Client: The target is a bacterial DUF1436 family protein: MYNDKDLVQLYFRKDRDILIIGSRTWDGPYKTCGFPTIVPYTTSNEILGKLIVDHFSRVDSFTSKDENANFFKELKGMSSWRKFAQAVGLICVWKTHHEYEMIYNVRNSDNSFSPDGKHCSHLSICSSEELIGAKAKELMGLQQEDTKSM

The starting minibinder is: MDEERLRSLLEAFSSKLKVLSVIQITKDRYEVTVEYDGEERKATASAVKIEPRYHITLNIQSEDDGDLLVNYQIFADE

Backbone model:
């Protein structure tokens, strides 16, 4: 019951890029798997939605050999989790047989992420790729501007 | 969320995980000490209610500051 969903994570830097990584669980926590897809932040909603769906389609093919805790190092200059986490926002996309649930996260001072408790989107599993991408981008737009470059 | 409930949920998700202590630090966030894969580690957890369920996270990072060891994310009923 508690692990009845698939997970794709969207790490993003406003006006820079979006990193998309799938996750899988076997008997415990979800673990990031495979290689991320990295695209410009300006990527169209339809293409972003297609990439999210494509990452969900890969989940069942992963084995434990595909675990990739260091996926974030594929983004140039990101040598540590701390450096990466301080640069990005996070949208968690959960998928069931019935819906996509997209949850906006905030970065905590210890470089972990947690849901902000206020902002999520629910979409029918039959939603178009354009709508999926549009809702993800809408949530990314919630990120508060920093007075310094990201 | 009740600290004993959180401990039960975290331990139910992984046989490699034993929760040694839970201390609530904010409404939704907890400092957690765990034994993970035979080693004692400090971690943080959150339990945020997004109707109708809690979204629970547990994050364990390497103190060498380069690896993400655990990133639990799951839904739980009340």
């Amino acid at each position: 019951m508690y692990n009845d969903k698939d997970l794709v994570q969207l790490y993003f830097r406003k006006d820079r890029d979006i990193l998309i990584i799938g996750s899988r669980t076997w008997d415990g926590p979800y673990k990031t798997c495979g290689f991320p897809t990295i695209v410009p932040y300006t990527t169209s909603n339809e293409i972003l939605g297609k990439l999210i769906v494509d990452h969900f389609s890969r989940v069942d093919s992963f084995t434990s050999k595909d675990e990739n805790a260091n996926f974030f190092k594929e983004l140039k200059g990101m040598s540590s989790w701390r450096k990466f986490a301080q640069a990005v926002g996070l949208i968690c996309v959960w998928k069931t047989h019935h819906e996509y649930e997209m949850i906006y996260n905030v970065r905590n001072s210890d470089n972990s992420f947690s849901p902000d408790g206020k902002h999520c989107s629910h979409l029918s599993i039959c939603s178009s790729e354009e709508l999926i991408g549009a809702k993800a981008k809408e949530l990314m737009g919630l990120q508060q501007e920093d007075t310094k470059s990201m | 969320m009740d600290e004993e409930r959180l401990r039960s949920l975290l331990e139910a998700f992984s046989s490699k995980l034993k929760v040694l202590s839970v201390i609530q630090i904010t409404k939704d966030r907890y400092e957690v000490t765990v034994e993970y894969d035979g080693e004692e580690r400090k971690a943080t957890a959150s339990a945020v209610k997004i109707e109708p369920r809690y979204h629970i996270t547990l994050n364990i990072q390497s103190e060498d500051d380069g690896d993400l060891l655990v990133n639990y994310q799951i839904f739980a009923d009340e």

Consultant: None of these binders has been made or tested, so structures and outcomes alike are predictions.

Client: Is Leu68Ala in the binder a favourable swap?

Consultant: No, it is predicted to be unfavourable. Leu68, in a loop, rests against the target's Trp81, and with alanine the binder has no reliable placement. A methyl group is probably too short to cover that ring.

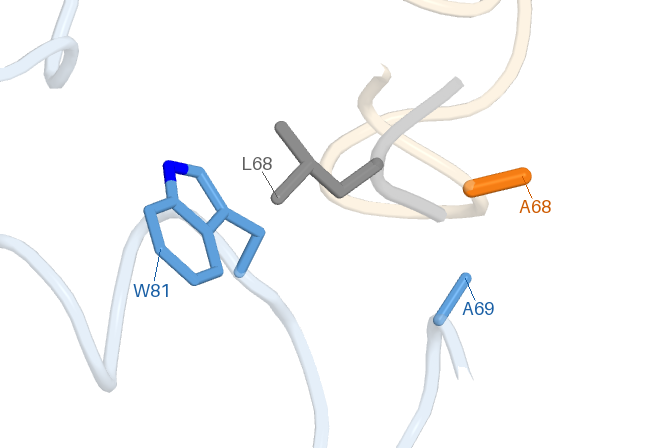
Leu68Ala near the target's Ala69 and Trp81, with the old side chain gray, the new one orange and target residues blue. Here and below, any dashes link polar atoms that lie close in one sampled model; the text follows the consensus of the predictions, so the two can differ.

Client: Where does Asp67Leu stand relative to the parent, the best design so far?

Consultant: Behind it in predicted binding. This loop aspartate only grazes the target's Asn70 and Lys73, yet leucine leaves the docking uncertain. The loop may prefer a polar residue here.

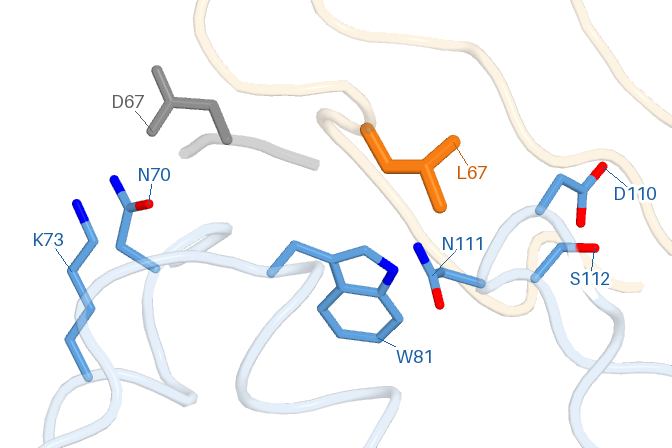
Asp67Leu overlaid on the parent's pose, near the target's Asn70, Lys73 and Trp81.

Client: Does Gln73Gly lose or gain affinity?

Consultant: It is predicted to lose affinity. Gln73, on the binder's fifth strand, lies against the target's Trp94. Glycine removes that side chain and may loosen the strand, and no convincing complex emerges.

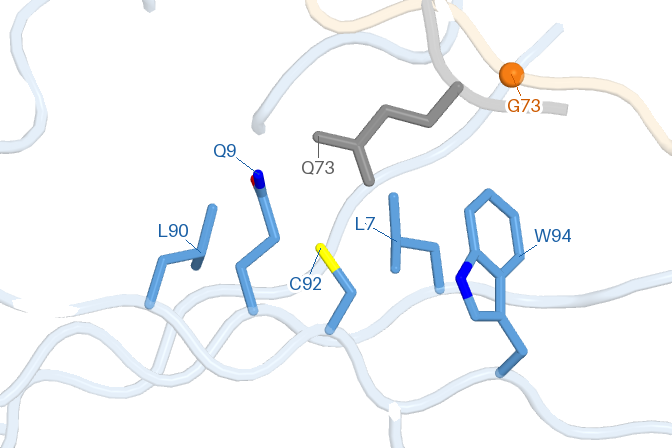
Gln73Gly near the target's Leu7, Gln9 and Trp94.

Client: Should Phe13Gly with Asn71Ser bind worse than the parent?

Consultant: Yes, it is expected to. Phe13, in the first helix, meets the target's Tyr2, while Asn71, on strand five, brushes the target's Gln9, Tyr11 and Tyr30. The variant has no dependable binding mode, and either swap could be responsible.

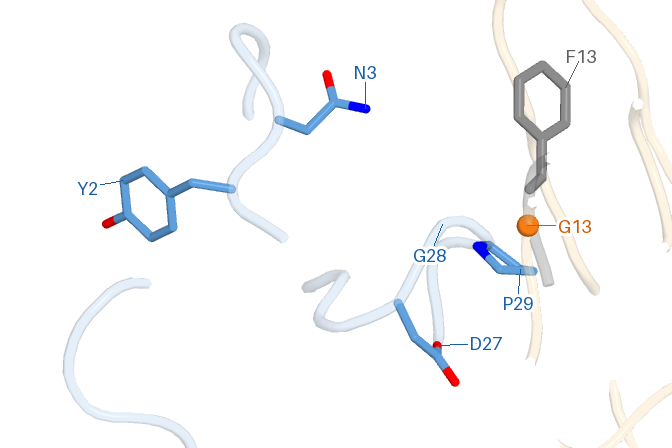
Phe13Gly near the target's Tyr2, Asn3 and Pro29.

Client: Would Leu9Val with Arg29Pro be preferred?

Consultant: No, the parent is predicted to bind better. The helical Leu9 has no lasting target contact, but Arg29, on strand two, touches the target's Asn108 and forms a salt bridge with its Asp110. The variant's position is unresolved. Proline removes the charge and may distort the strand, though valine could also contribute.

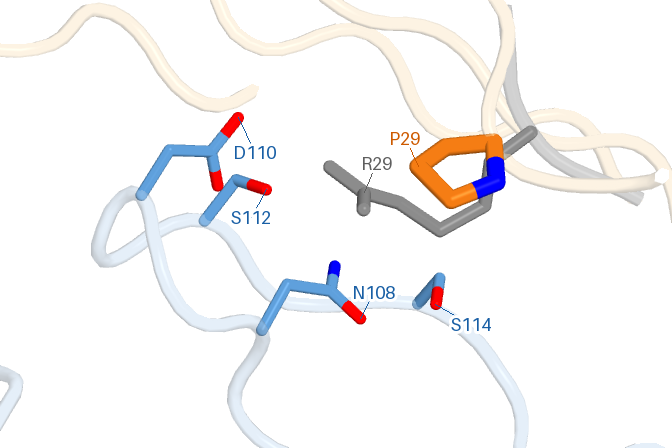
Arg29Pro overlaid on the parent's pose, near the target's Asn108 and Asp110.

Client: Is Gly66Ser favourable?

Consultant: It is computed to be neutral, so the parent stays. Gly66, in a loop, skims the target's Phe72, Ser80 and Trp81. Serine makes a backbone-to-backbone hydrogen bond with that tryptophan, without evident benefit.

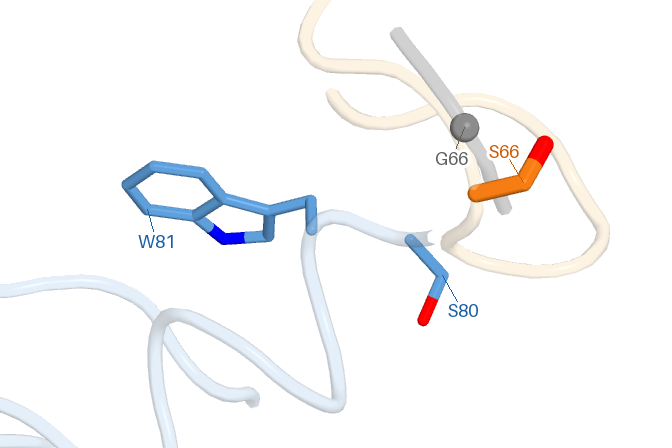
Gly66Ser beside the target's Ser80 and Trp81.

Client: Where does Phe13Gln stand?

Consultant: Behind the parent in modelled binding. Glutamine replaces the ring lying against the target's Tyr2, and the docking becomes uncertain. This lone swap suggests that position 13 needs hydrophobic bulk.

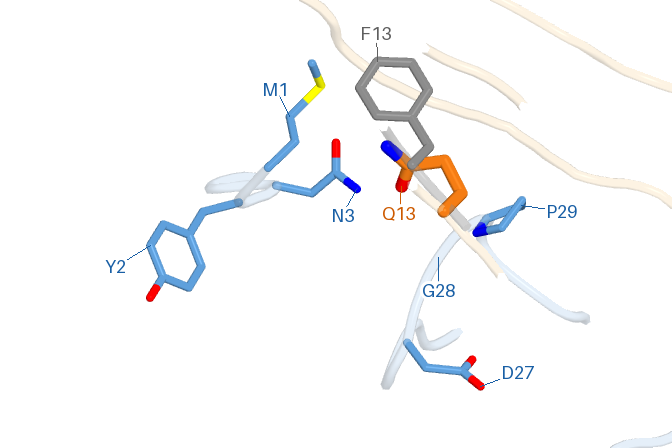
Phe13Gln near the target's Met1, Tyr2 and Pro29.

Client: Does Phe75Pro lose or gain affinity?

Consultant: Neither, in the predictions. On strand five, proline keeps phenylalanine's contacts with the target's Lys5 and Trp94, so an aromatic ring seems dispensable. The binder's Arg53 gains salt bridges to the target's Glu99 and Glu101, and binder Ile50 reaches target Cys120, while binder His55 leaves target Pro115.

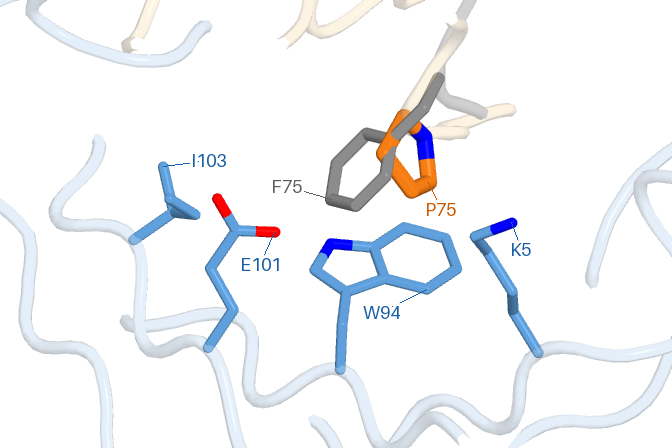
Phe75Pro near the target's Lys5, Trp94 and Glu101.

Client: Should Phe75His bind worse?

Consultant: No, it is expected to bind about the same, and the parent stays. Histidine keeps both contacts and hydrogen-bonds to the target's Glu101, which also pairs with the binder's Arg53. The cost of shedding water may offset these polar gains.

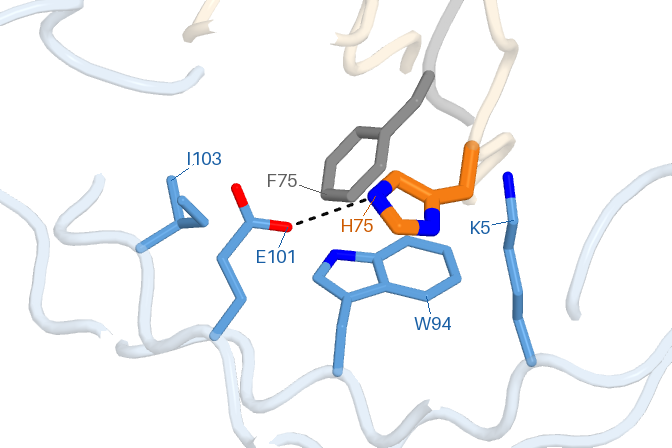
Phe75His near the target's Lys5, Trp94 and Glu101.

Client: Would Leu9Ile with Ser46Phe be preferred?

Consultant: No, predicted binding favors the parent. Leu9 holds no target residue, and Ser46, on strand three, lightly touches the target's Ser114 and Pro115. The variant finds no clear placement. Phenylalanine may crowd that spot, but the swaps cannot be separated.

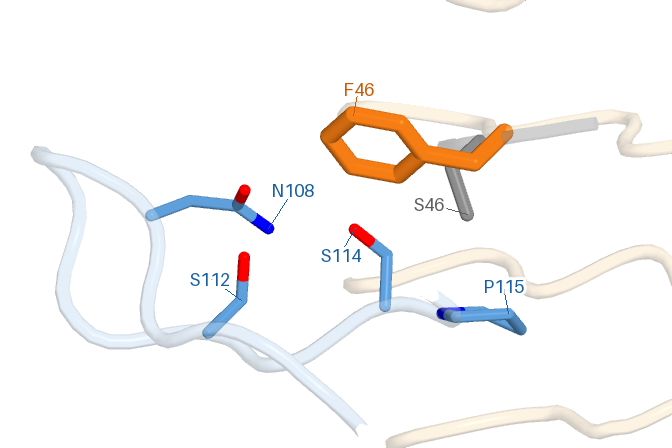
Ser46Phe near the target's Ser114 and Pro115.

Client: Is Lys49Pro with Gln73Tyr favourable?

Consultant: Yes, it is predicted to be, and this becomes the parent. On strand three, proline gives up lysine's faint contact with the target's Gly117. Tyr73 keeps the contact with the target's Trp94, adds its Leu7 and Tyr30, and hydrogen-bonds to its Gln9 and, through backbone, its Asn3. A ring with a polar tip plausibly suits this mixed patch, though neither swap is assessed alone.

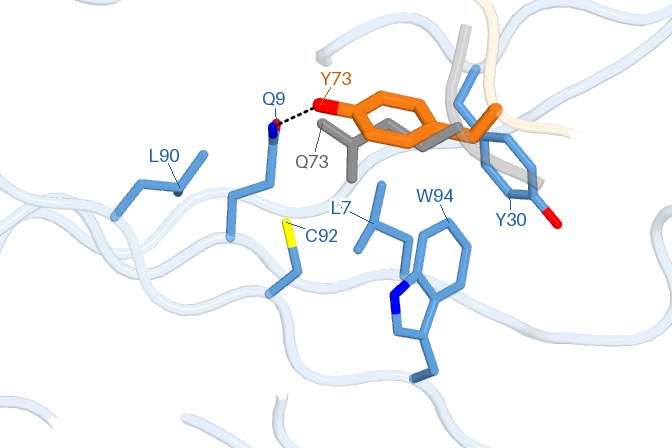
Gln73Tyr among the target's Leu7, Gln9, Tyr30 and Trp94.

Client: Where does Leu68Glu stand against this new parent?

Consultant: Ahead in predicted binding, so it is carried forward. Glutamate still lies against the target's Trp81, and adds contact with its Ala69 and a hydrogen bond to its Thr32. Unlike alanine, it seems long enough to cover the ring while offering a polar end. The binder's Thr57 and Leu69 also reach the target's Pro115 and Ser112, respectively. Binder Asn71 gains a backbone hydrogen bond with target Tyr30, while binder Arg29 eases away from target Asn108.

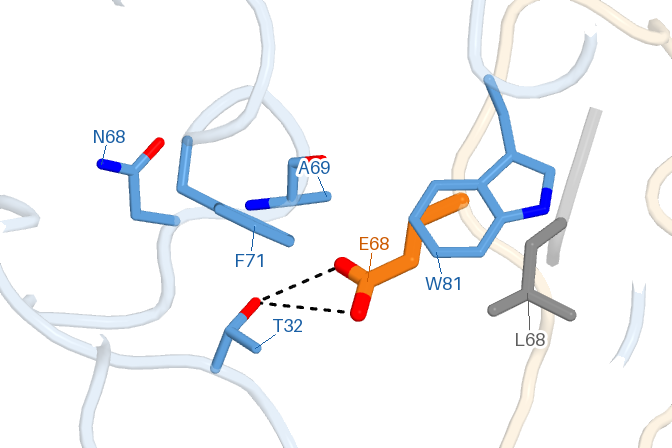
Leu68Glu near the target's Thr32, Ala69 and Trp81.

Client: Does Gly66Leu with Phe75Ile lose or gain affinity?

Consultant: It loses predicted affinity. Leu66 only grazes the target's Trp81 and Arg82, and Ile75 keeps the contacts with its Lys5 and Trp94. Binder Arg29 engages target Asn108 and Asp110 again, but binder Thr57 leaves target Pro115. These shifts do not clearly explain the loss.

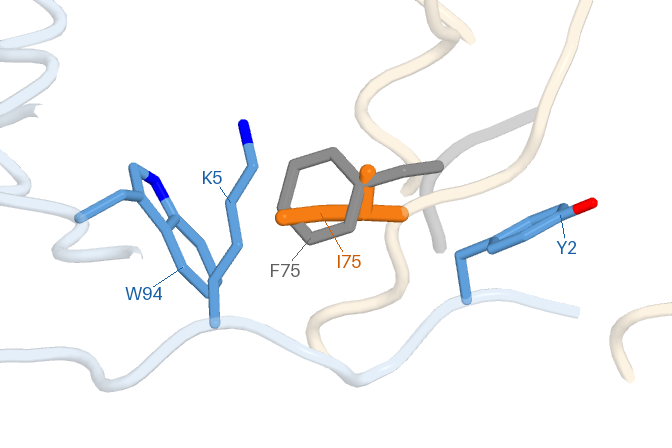
Phe75Ile near the target's Tyr2, Lys5 and Trp94.

Client: Should Arg29Lys bind worse?

Consultant: No, it is predicted to bind far better, and it becomes the parent. Arginine now hardly reaches the target's Asn108, whereas lysine hydrogen-bonds to it. The compact amine may fit better than arginine's broad tip, though one bond seems little for so large a gain.

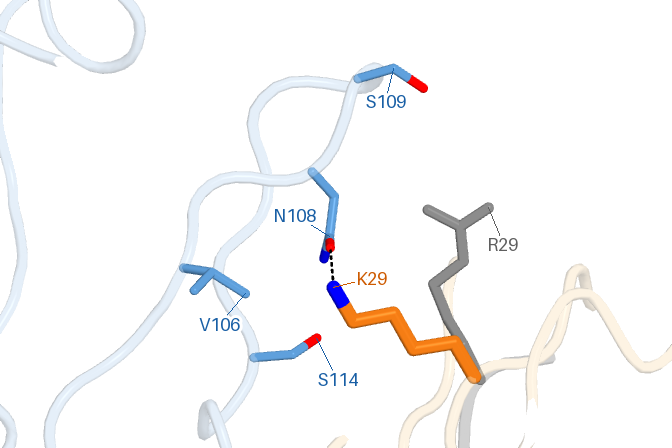
Arg29Lys near the target's Val106, Asn108 and Ser114.

Client: Would Leu9Ile with Lys29Arg be preferred?

Consultant: No, the parent is expected to bind far better. Position 9 still has no stable target contact, and arginine touches the target's Asn108 without the hydrogen bond. The binder's Gly66 and Glu68 lose hydrogen bonds to the target's Trp81 and Thr32, respectively, and binder Ile50 replaces Thr57 against target Pro115. The previous step points to arginine as the likely cause.

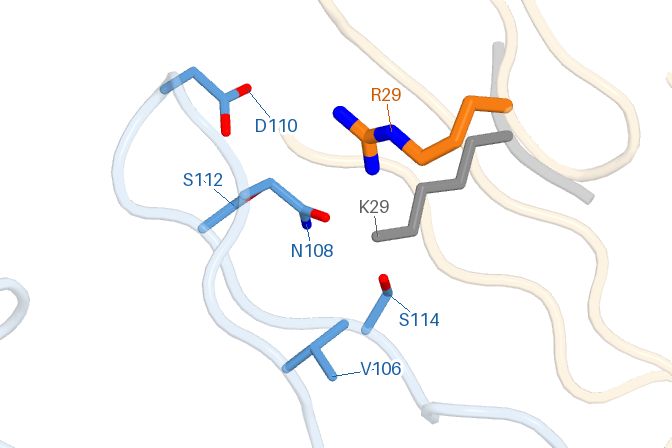
Lys29Arg near the target's Asn108, Asp110 and Ser114.

Client: Is Thr57Trp favourable?

Consultant: No, it is predicted to be strongly unfavourable. Thr57, on strand four, sits against the target's Pro115, and tryptophan leaves no credible docking. Its double ring is probably too large for the space.

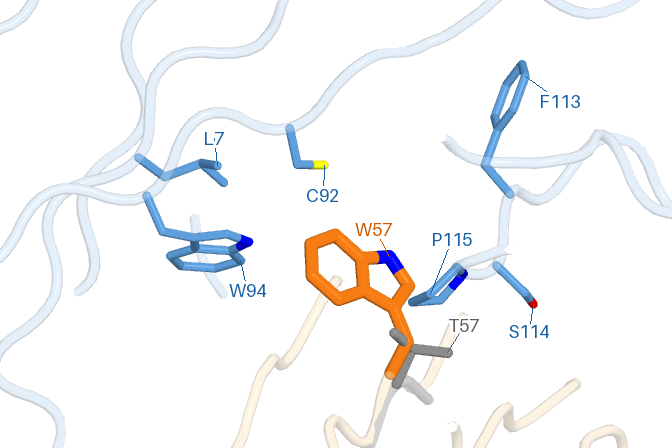
Thr57Trp overlaid on the parent's pose, near the target's Trp94, Phe113 and Pro115.

Client: Which design is best overall?

Consultant: The one carrying Arg29Lys, Lys49Pro, Leu68Glu and Gln73Tyr, which has a confidently modelled interface and is predicted to bind far better than the start: MDEERLRSLLEAFSSKLKVLSVIQITKDKYEVTVEYDGEERKATASAVPIEPRYHITLNIQSEDDGDELVNYYIFADE

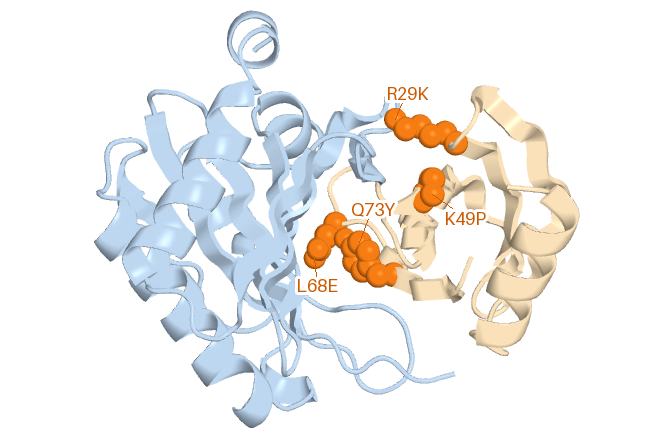
The final complex, with the target pale blue, the binder pale orange and the changed side chains as orange spheres.

Client: What does this target want from a binder?

Consultant: The predictions favor lysine at binder position 29, bonding to the target's Asn108, and a long, polar-tipped glutamate at 68, spanning the target's Trp81 and Thr32. They favor tyrosine at 73 against the target's Leu7, Tyr30 and Trp94, although it arrives together with Pro49. They also favor keeping the hydrophobic Phe13 by the target's N-terminus, the small Thr57 against its Pro115, and Asp67 in the binder's loop.

Binder position 75 tolerates proline or histidine, and 66 tolerates serine, so extra polar bonds do not guarantee a gain. The predictions argue against cutting back the side chains at 68 or 73, and against glutamine at 13, arginine at 29, leucine at 67 or tryptophan at 57.